# Side chain by side chain: a minibinder for a YigZ family protein

The target is a putative YigZ family protein from Enterococcus.

Target sequence: MTKKAHPKANHNCYAFIVGQAPETHRSSDDGEPSGTAGIPMLDVLKGQKLTNTLAIVTRYFGGTKLGTGGLVRAYAHSTKSAVIKAGLIEKRLESAVTIFIDYSNLNQTNYFLEAKQINTLSTEFLQEVALTISTEHPEIIKAELIELLNGRVRFEDGLKTFYDYPILQAD

Starting minibinder: MKGRIVFVRARLPNGDEFNVLVMFEDDDEEEREEMVREVRENGPPNILEELGAEYEIIYEPDRD

Backbone model:
Amino acid sequence: MTKKAHPKANHNCYAFIVGQAPETHRSSDDGEPSGTAGIPMLDVLKGQKLTNTLAIVTRYFGGTKLGTGGLVRAYAHSTKSAVIKAGLIEKRLESAVTIFIDYSNLNQTNYFLEAKQINTLSTEFLQEVALTISTEHPEIIKAELIELLNGRVRFEDGLKTFYDYPILQAD
Amino acid sequence: MKGRIVFVRARLPNGDEFNVLVMFEDDDEEEREEMVREVRENGPPNILEELGAEYEIIYEPDRD
């Protein structure tokens, strides 16, 4: 039995992830309704692809009354906010671009995208190949692909979306 | 957003380091300040002791 850090706190909920392949993770609701605190917090850490991180939320018993769905959202929001404030992730504004190429150019295009560390969001195999990517620099990538493929490429622009990325740790 | 955070750097017995985010969710600012003071004086919640971690309090950012 270990004494709490704050004698008035009623809930000290936590989630952590340590290591990478295999990772160790654990969570606790510490008196909140089952599944309303630790799991939402852990899901945030997992969704942000964070490791070597412990999140602890201390909530007083007499605070705002929330239903189970409200608790789930509050613990997730608190954890996400703290991750951002601590500088563990950054938001990057990326544009979706669909790239249309001949099948003969697929391997060359994938090699280019891999070298740029650009993830392909989806691939559709039609009369031509349609690759949808997300990138911070759509104009630069388009120009480079036009050069690479001797102009045998066309594009459709998609939405701009903020994506959360872990800040590279000095590991 | 009414929470305060304390950022802590922890080291496991095997030498691995990890980040600890301690968040205080309370509507009363005095209670939040008291909880932050408790962490500064007495250390973060006991889960770090259960993990056998050593720790250093890095900083609490000023309010959001």

Nothing here comes from measurement: every structure and every outcome is a prediction.

## 1. I5L/F18L/E25V

In the starting binder, I5 on the first strand touches target A82. On the second strand, which pairs with a target strand, F18 lies against target N52 and L54, while E25 touches target V57 and hydrogen-bonds to S78.

Predicted affinity increases greatly. L5 now also reaches target K85 and A86, and L18 adds target T53. V25 trades target S78 for R59 and keeps its backbone bond to T58, while binder D64 loses a salt bridge to target K85. Better nonpolar fit probably outweighs the lost polar contacts, though no single change can take the credit. This variant becomes the template, the best design so far, on which further changes are made.

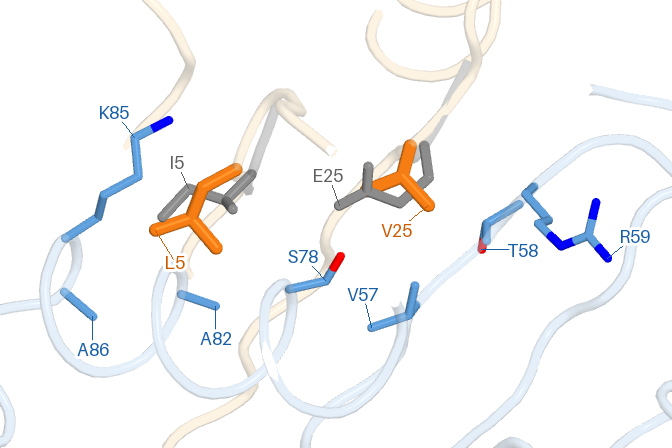
E25V and I5L near target V57, R59, S78, A82, K85 and A86, with old side chains in gray, new ones in orange and target residues in blue. The close-ups each come from a single predicted structure, whose polar contacts are dashed; the description keeps to bonds found in a majority of the models.

## 2. L18R

Binder L18 rests against target N52, T53 and L54. With arginine there, the variant ranks far worse, and the model cannot place it reliably on the target. A long, charged side chain probably suits the nonpolar surface around target L54 poorly. The template keeps leucine.

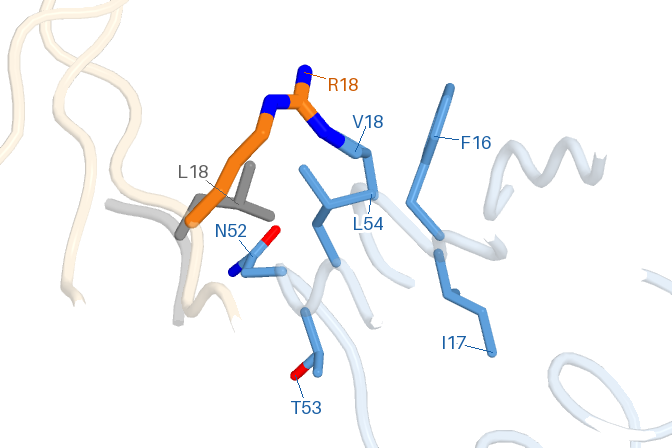
L18R with target F16, I17, V18, N52, T53 and L54.

## 3. E31Q

E31, in the binder's first helix, hydrogen-bonds to target H6 and Y60. The predicted effect of removing its charge is neutral, and the template stays as it is. Q31 loses both bonds but still touches Y60, and binder D64 regains its salt bridge to target K85. The lost bonds may be worth little because water can satisfy the same groups.

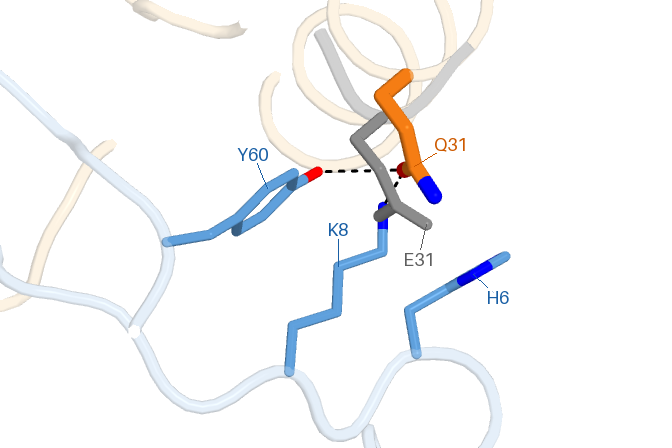
E31Q beside target H6, K8 and Y60.

## 4. D16L

D16, early in the binder's second strand, has no consistent contact with the target. The leucine variant ranks about level with the template and is not kept. L16 reaches target V18 and N52, and binder E31 and E38 gain polar contacts with target K8 and H6, respectively. Extra contacts alone evidently do not guarantee a better rank.

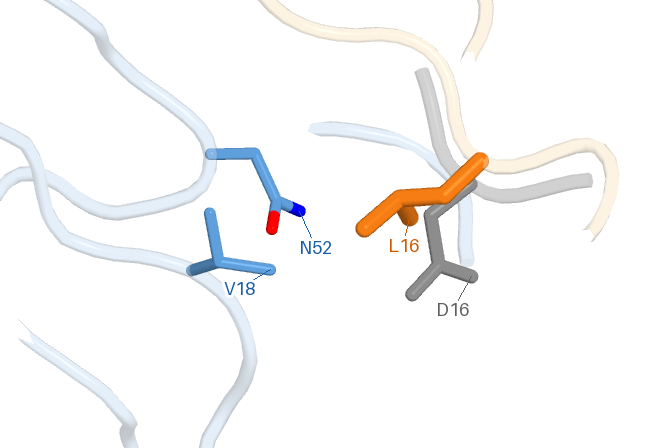
D16L next to target V18 and N52.

## 5. F24V

On the binder's second strand, F24 leans on target T58. Shrinking it to valine is expected to help, and V24 joins the template. The new side chain only grazes T58, while binder D62 gains a salt bridge to target K85. The local contacts do not explain the gain, although valine's preference for strands may steady the pairing segment.

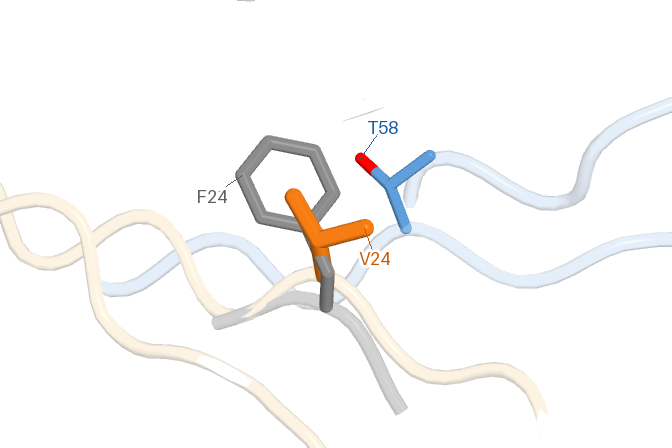
F24V alongside target T58.

## 6. N19W/V20Y

Both positions lie on the binder's pairing strand. N19 makes backbone hydrogen bonds with target N52 and L54 and touches L88, and V20 sits against target L54.

By the model, this variant is much less likely to bind, and it is dropped. No dependable bound structure emerges. Two large aromatic side chains may crowd the strands apart, but their effects cannot be separated.

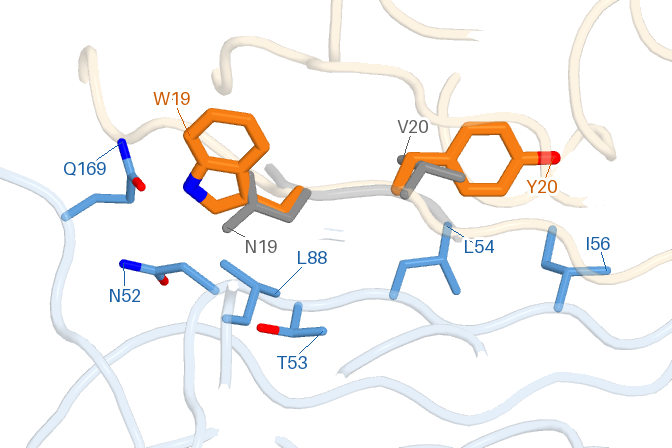
N19W and V20Y among target N52, T53, L54, I56, L88 and Q169.

## 7. M23Q

Binder M23 reaches from the pairing strand to target A55, I56 and V57, and to T79 and A82 on the adjacent target helix. Predicted affinity is essentially unchanged with glutamine, so methionine stays.

Q23 keeps the backbone bonds to target I56 and T58 and the contact with V57. It gives up the remaining packing but hydrogen-bonds to the backbone of target S78, which may compensate.

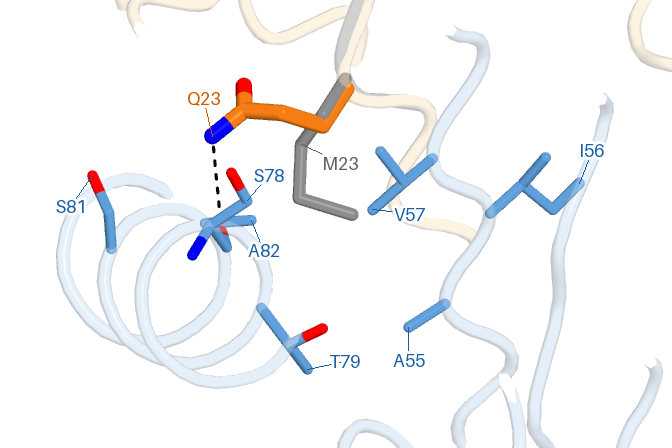
M23Q amid target A55, I56, V57, S78, T79 and A82.

## 8. E50Q

E50, in the binder's second helix, forms a salt bridge with target R26. Swapping in its neutral counterpart is expected neither to help nor to hurt, and the change is not adopted. Q50 still hydrogen-bonds to R26, which suggests that the charge itself is dispensable.

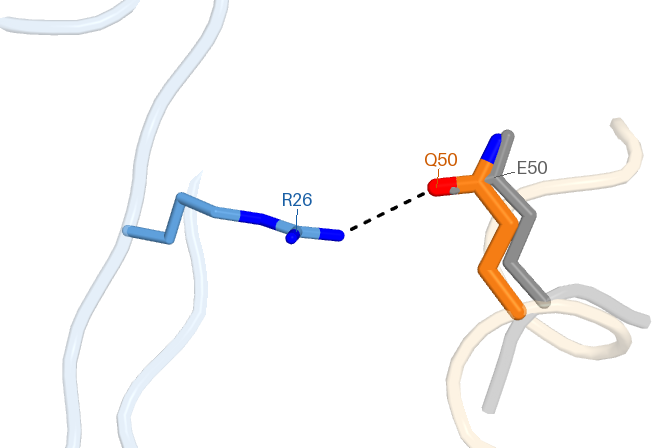
E50Q facing target R26.

## 9. D62P

On the binder's third strand, D62 pairs its charge with target K85. The proline variant ranks about the same, leaving the template unchanged. P62 makes no lasting contact with the target, so this salt bridge also seems to contribute little.

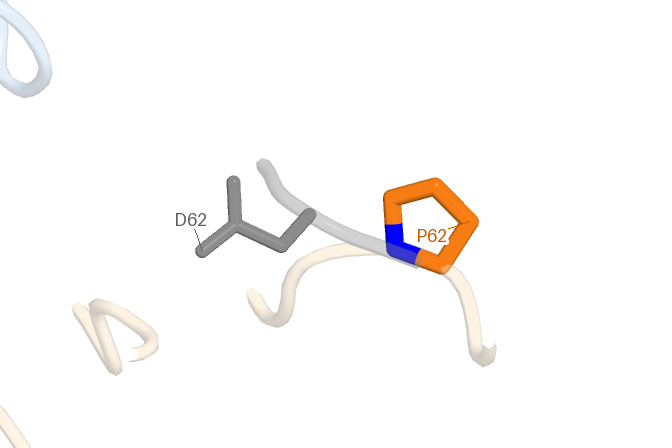
D62P, with the old binder overlaid on the new pose and no target residue near enough to draw.

## 10. M1R/L21Q/N42D

The binder's terminal M1 touches target A74, and N42 in its first helix has no regular partner on the target. L21, in the middle of the pairing strand, bonds through its backbone to target L54 and I56 and nestles against A82, V83 and L88.

The predicted effect is strongly negative, with no trustworthy placement of the binder, and all three changes are discarded. L21Q is the natural suspect because it puts a polar amide in a hydrophobic pocket, but no variant tests it alone.

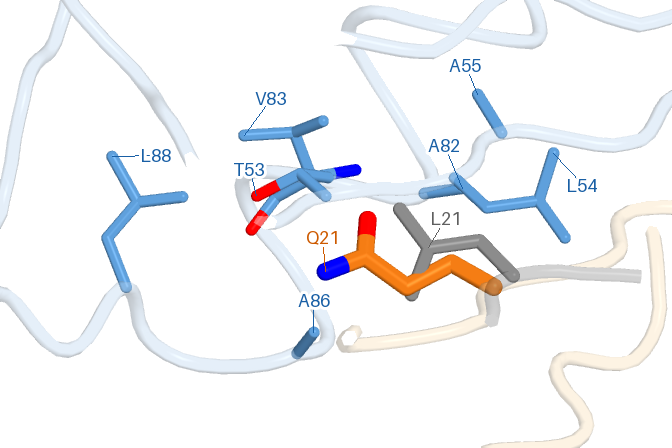
L21Q surrounded by target T53, L54, A55, A82, V83, A86 and L88.

## 11. R63L

R63, in the binder's tail, has no stable contact with the target. Predicted affinity increases with leucine, and the template takes up the change. L63 settles on target S81 and A82, and binder P61 meets target K85 as the D62 salt bridge disappears. The likely benefit is more nonpolar cover on the target helix.

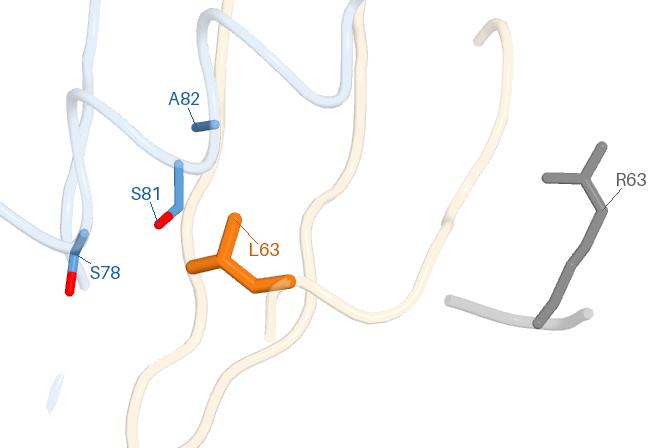
R63L near target S78, S81 and A82, with the old binder overlaid on the new pose.

## 12. N19D/P61V

Binder N19 pairs its backbone with target N52 and L54 and touches L88. P61, on the binder's third strand, lies against target K85.

The variant ranks better, and both changes carry forward. D19 and V61 keep the same partners, while binder L63 gains target K85 and binder L5 loses target A82. These shifts offer no clear explanation. Valine may suit the strand better than proline, but either change could be responsible.

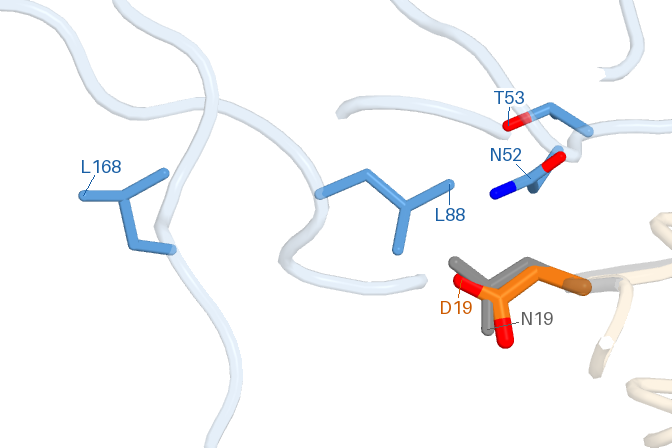
N19D with target N52, T53, L88 and L168.

## 13. L18G/V20Y/M23Q

Along the binder's pairing strand, L18 touches target N52, T53 and L54, V20 also meets L54, and M23 spans the target's strand and helix.

Predicted affinity decreases sharply, the model finds no convincing complex, and the template stands. M23Q was neutral on an earlier template, so suspicion falls on the other two changes. Glycine removes a packing side chain and tends to loosen strands, while tyrosine may be too bulky for position 20, consistent with variant 6.

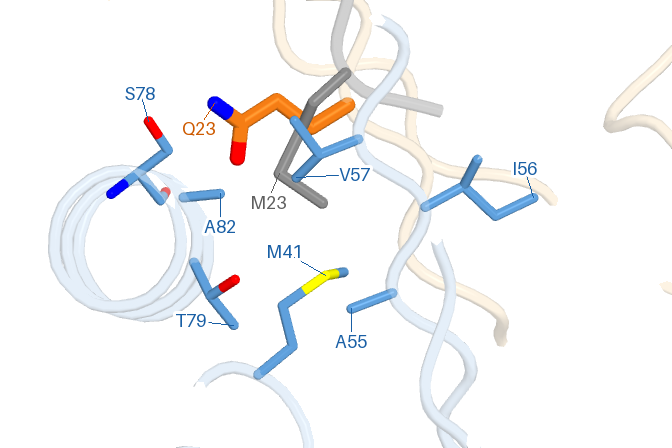
M23Q with target M41, A55, I56, V57, S78, T79 and A82.

## 14. L18N/M23N/E50W

Binder L18 covers target N52 through L54, binder M23 fits between target A55 through V57 and the neighboring helix, and binder E50 pairs with target R26.

Together, the changes are expected to hurt, and none is kept. N18 touches only target N52. N23 retains its backbone bonds and adds a hydrogen bond to the backbone of target S78, but loses its packing. W50 lies against target F16 and R26. Thinner hydrophobic contact along the pairing strand is a plausible cause, though the tryptophan may contribute.

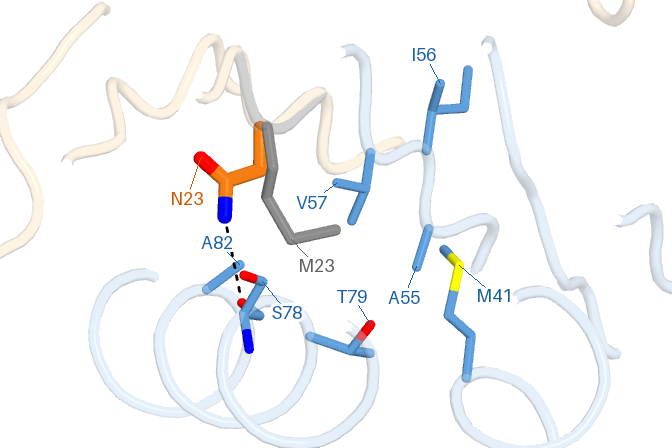
M23N among target M41, A55, I56, V57, S78, T79 and A82.

## 15. D19T

Binder D19 holds the backbone bonds to target N52 and L54 and touches L88. Threonine makes no real difference to predicted affinity, so aspartate remains. T19 keeps both bonds and loses the L88 contact, with several contacts shifting elsewhere. The backbone pairing seems to matter more here than a negative charge.

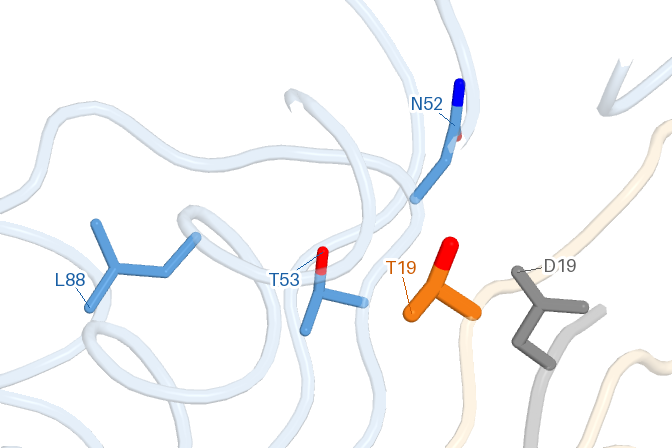
D19T beside target N52, T53 and L88.

## 16. L51K/L63E

L51, in the binder's second helix, touches target F16, and L63 in its tail covers target S81, A82 and K85. With both leucines replaced by charged residues, the model finds the variant less likely to bind, and it is set aside.

K51 loses hold of the target. E63 still touches target S81 and makes hydrogen bonds to H77 and K85, but leaves A82. The new polar contacts apparently fail to repay the lost hydrophobic ones, though each position's share is unknown.

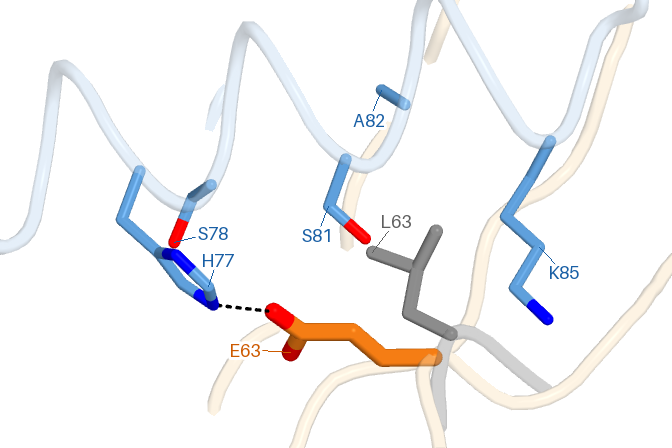
L63E near target H77, S78, S81, A82 and K85.

## 17. Y59W

Y59, on the binder's third strand, only brushes target K85 and A86. The predicted effect of the larger ring is negligible, and the template keeps tyrosine. W59 makes contact with A86, while target A82 gains binder L5 and loses binder L63. Packing seems to be redistributed without a net benefit.

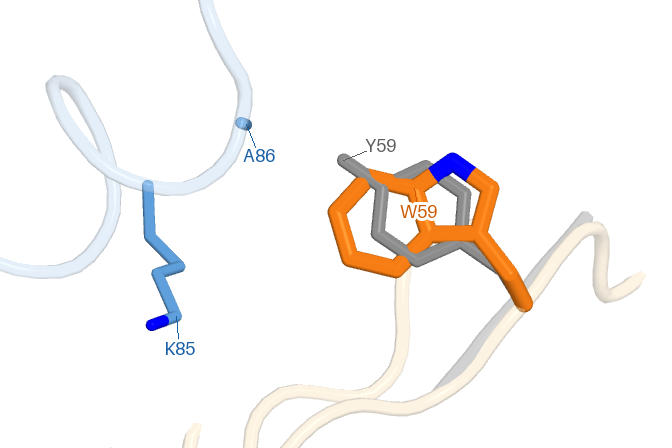
Y59W next to target K85 and A86.

## 18. D19N/I47S

Binder D19 pairs with target N52 and L54 and touches L88. I47, in the binder's second helix, sits on a hydrophobic patch formed by target Y14, L54 and I56.

This variant ranks worse and is not carried forward. N19 has the same contacts as the aspartate, but S47 reaches only target Y14, and binder L51 loses target F16. Uncovering the patch is a likely cause. However, D19N also undoes part of variant 12, so serine cannot take all the blame.

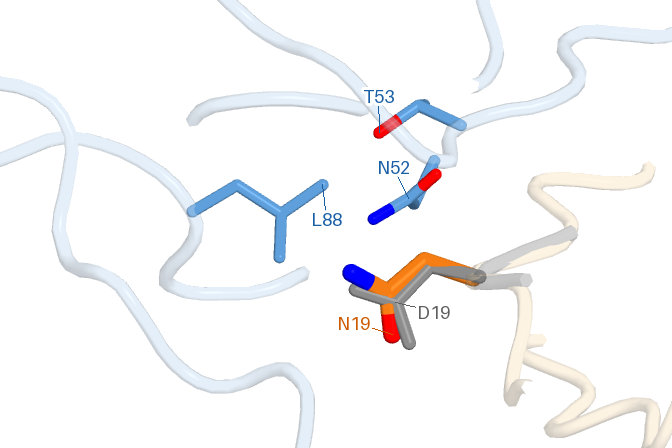
D19N alongside target N52, T53 and L88.

## The top-ranked design

Variant 12 is the best overall. It carries I5L/F18L/N19D/F24V/E25V/P61V/R63L, ranks far better than the starting binder and has a confidently predicted interface.

Final sequence: MKGRLVFVRARLPNGDELDVLVMVVDDDEEEREEMVREVRENGPPNILEELGAEYEIIYEVDLD

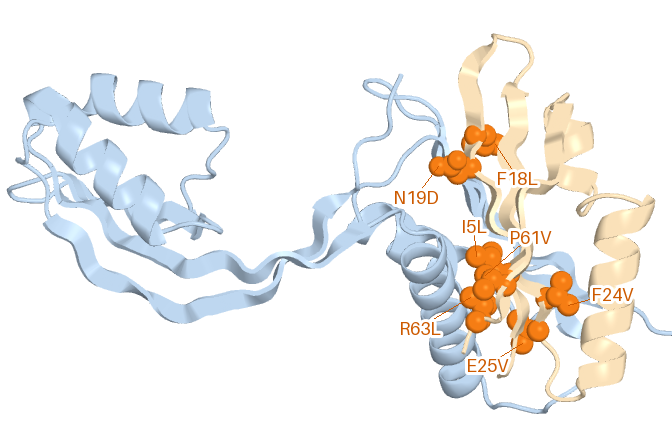
The whole final complex, with the target in pale blue, the binder in pale orange and side chains that differ from the start as orange spheres.

## What this target wants from a binder

The predictions favor a binder that extends the target's sheet, with the backbone of binder positions 19, 21, 23 and 25 bonded to target N52, L54, I56 and T58. Along that binder strand, they favor mostly medium or small hydrophobic side chains: leucine at 18 and 21, and valine at 20, 24 and 25. Position 19 accepts aspartate or threonine about equally, as position 23 does methionine or glutamine.

On either side of the strand, the model prefers nonpolar cover. Binder I47 and L51 lie over target Y14, F16, L54 and I56, while binder L5, V61 and L63 line the target helix around S81, A82 and K85. The charges at binder positions 31, 50 and 62 each appear optional, and added contact at 16 or 59 brings no predicted gain.

The clearest thing to avoid, by these predictions, is arginine at binder position 18. Variants with several changes also argue, less directly, against glycine or asparagine there, large aromatics at 19 and 20, and polar or charged replacements at 21, 47, 51 and 63.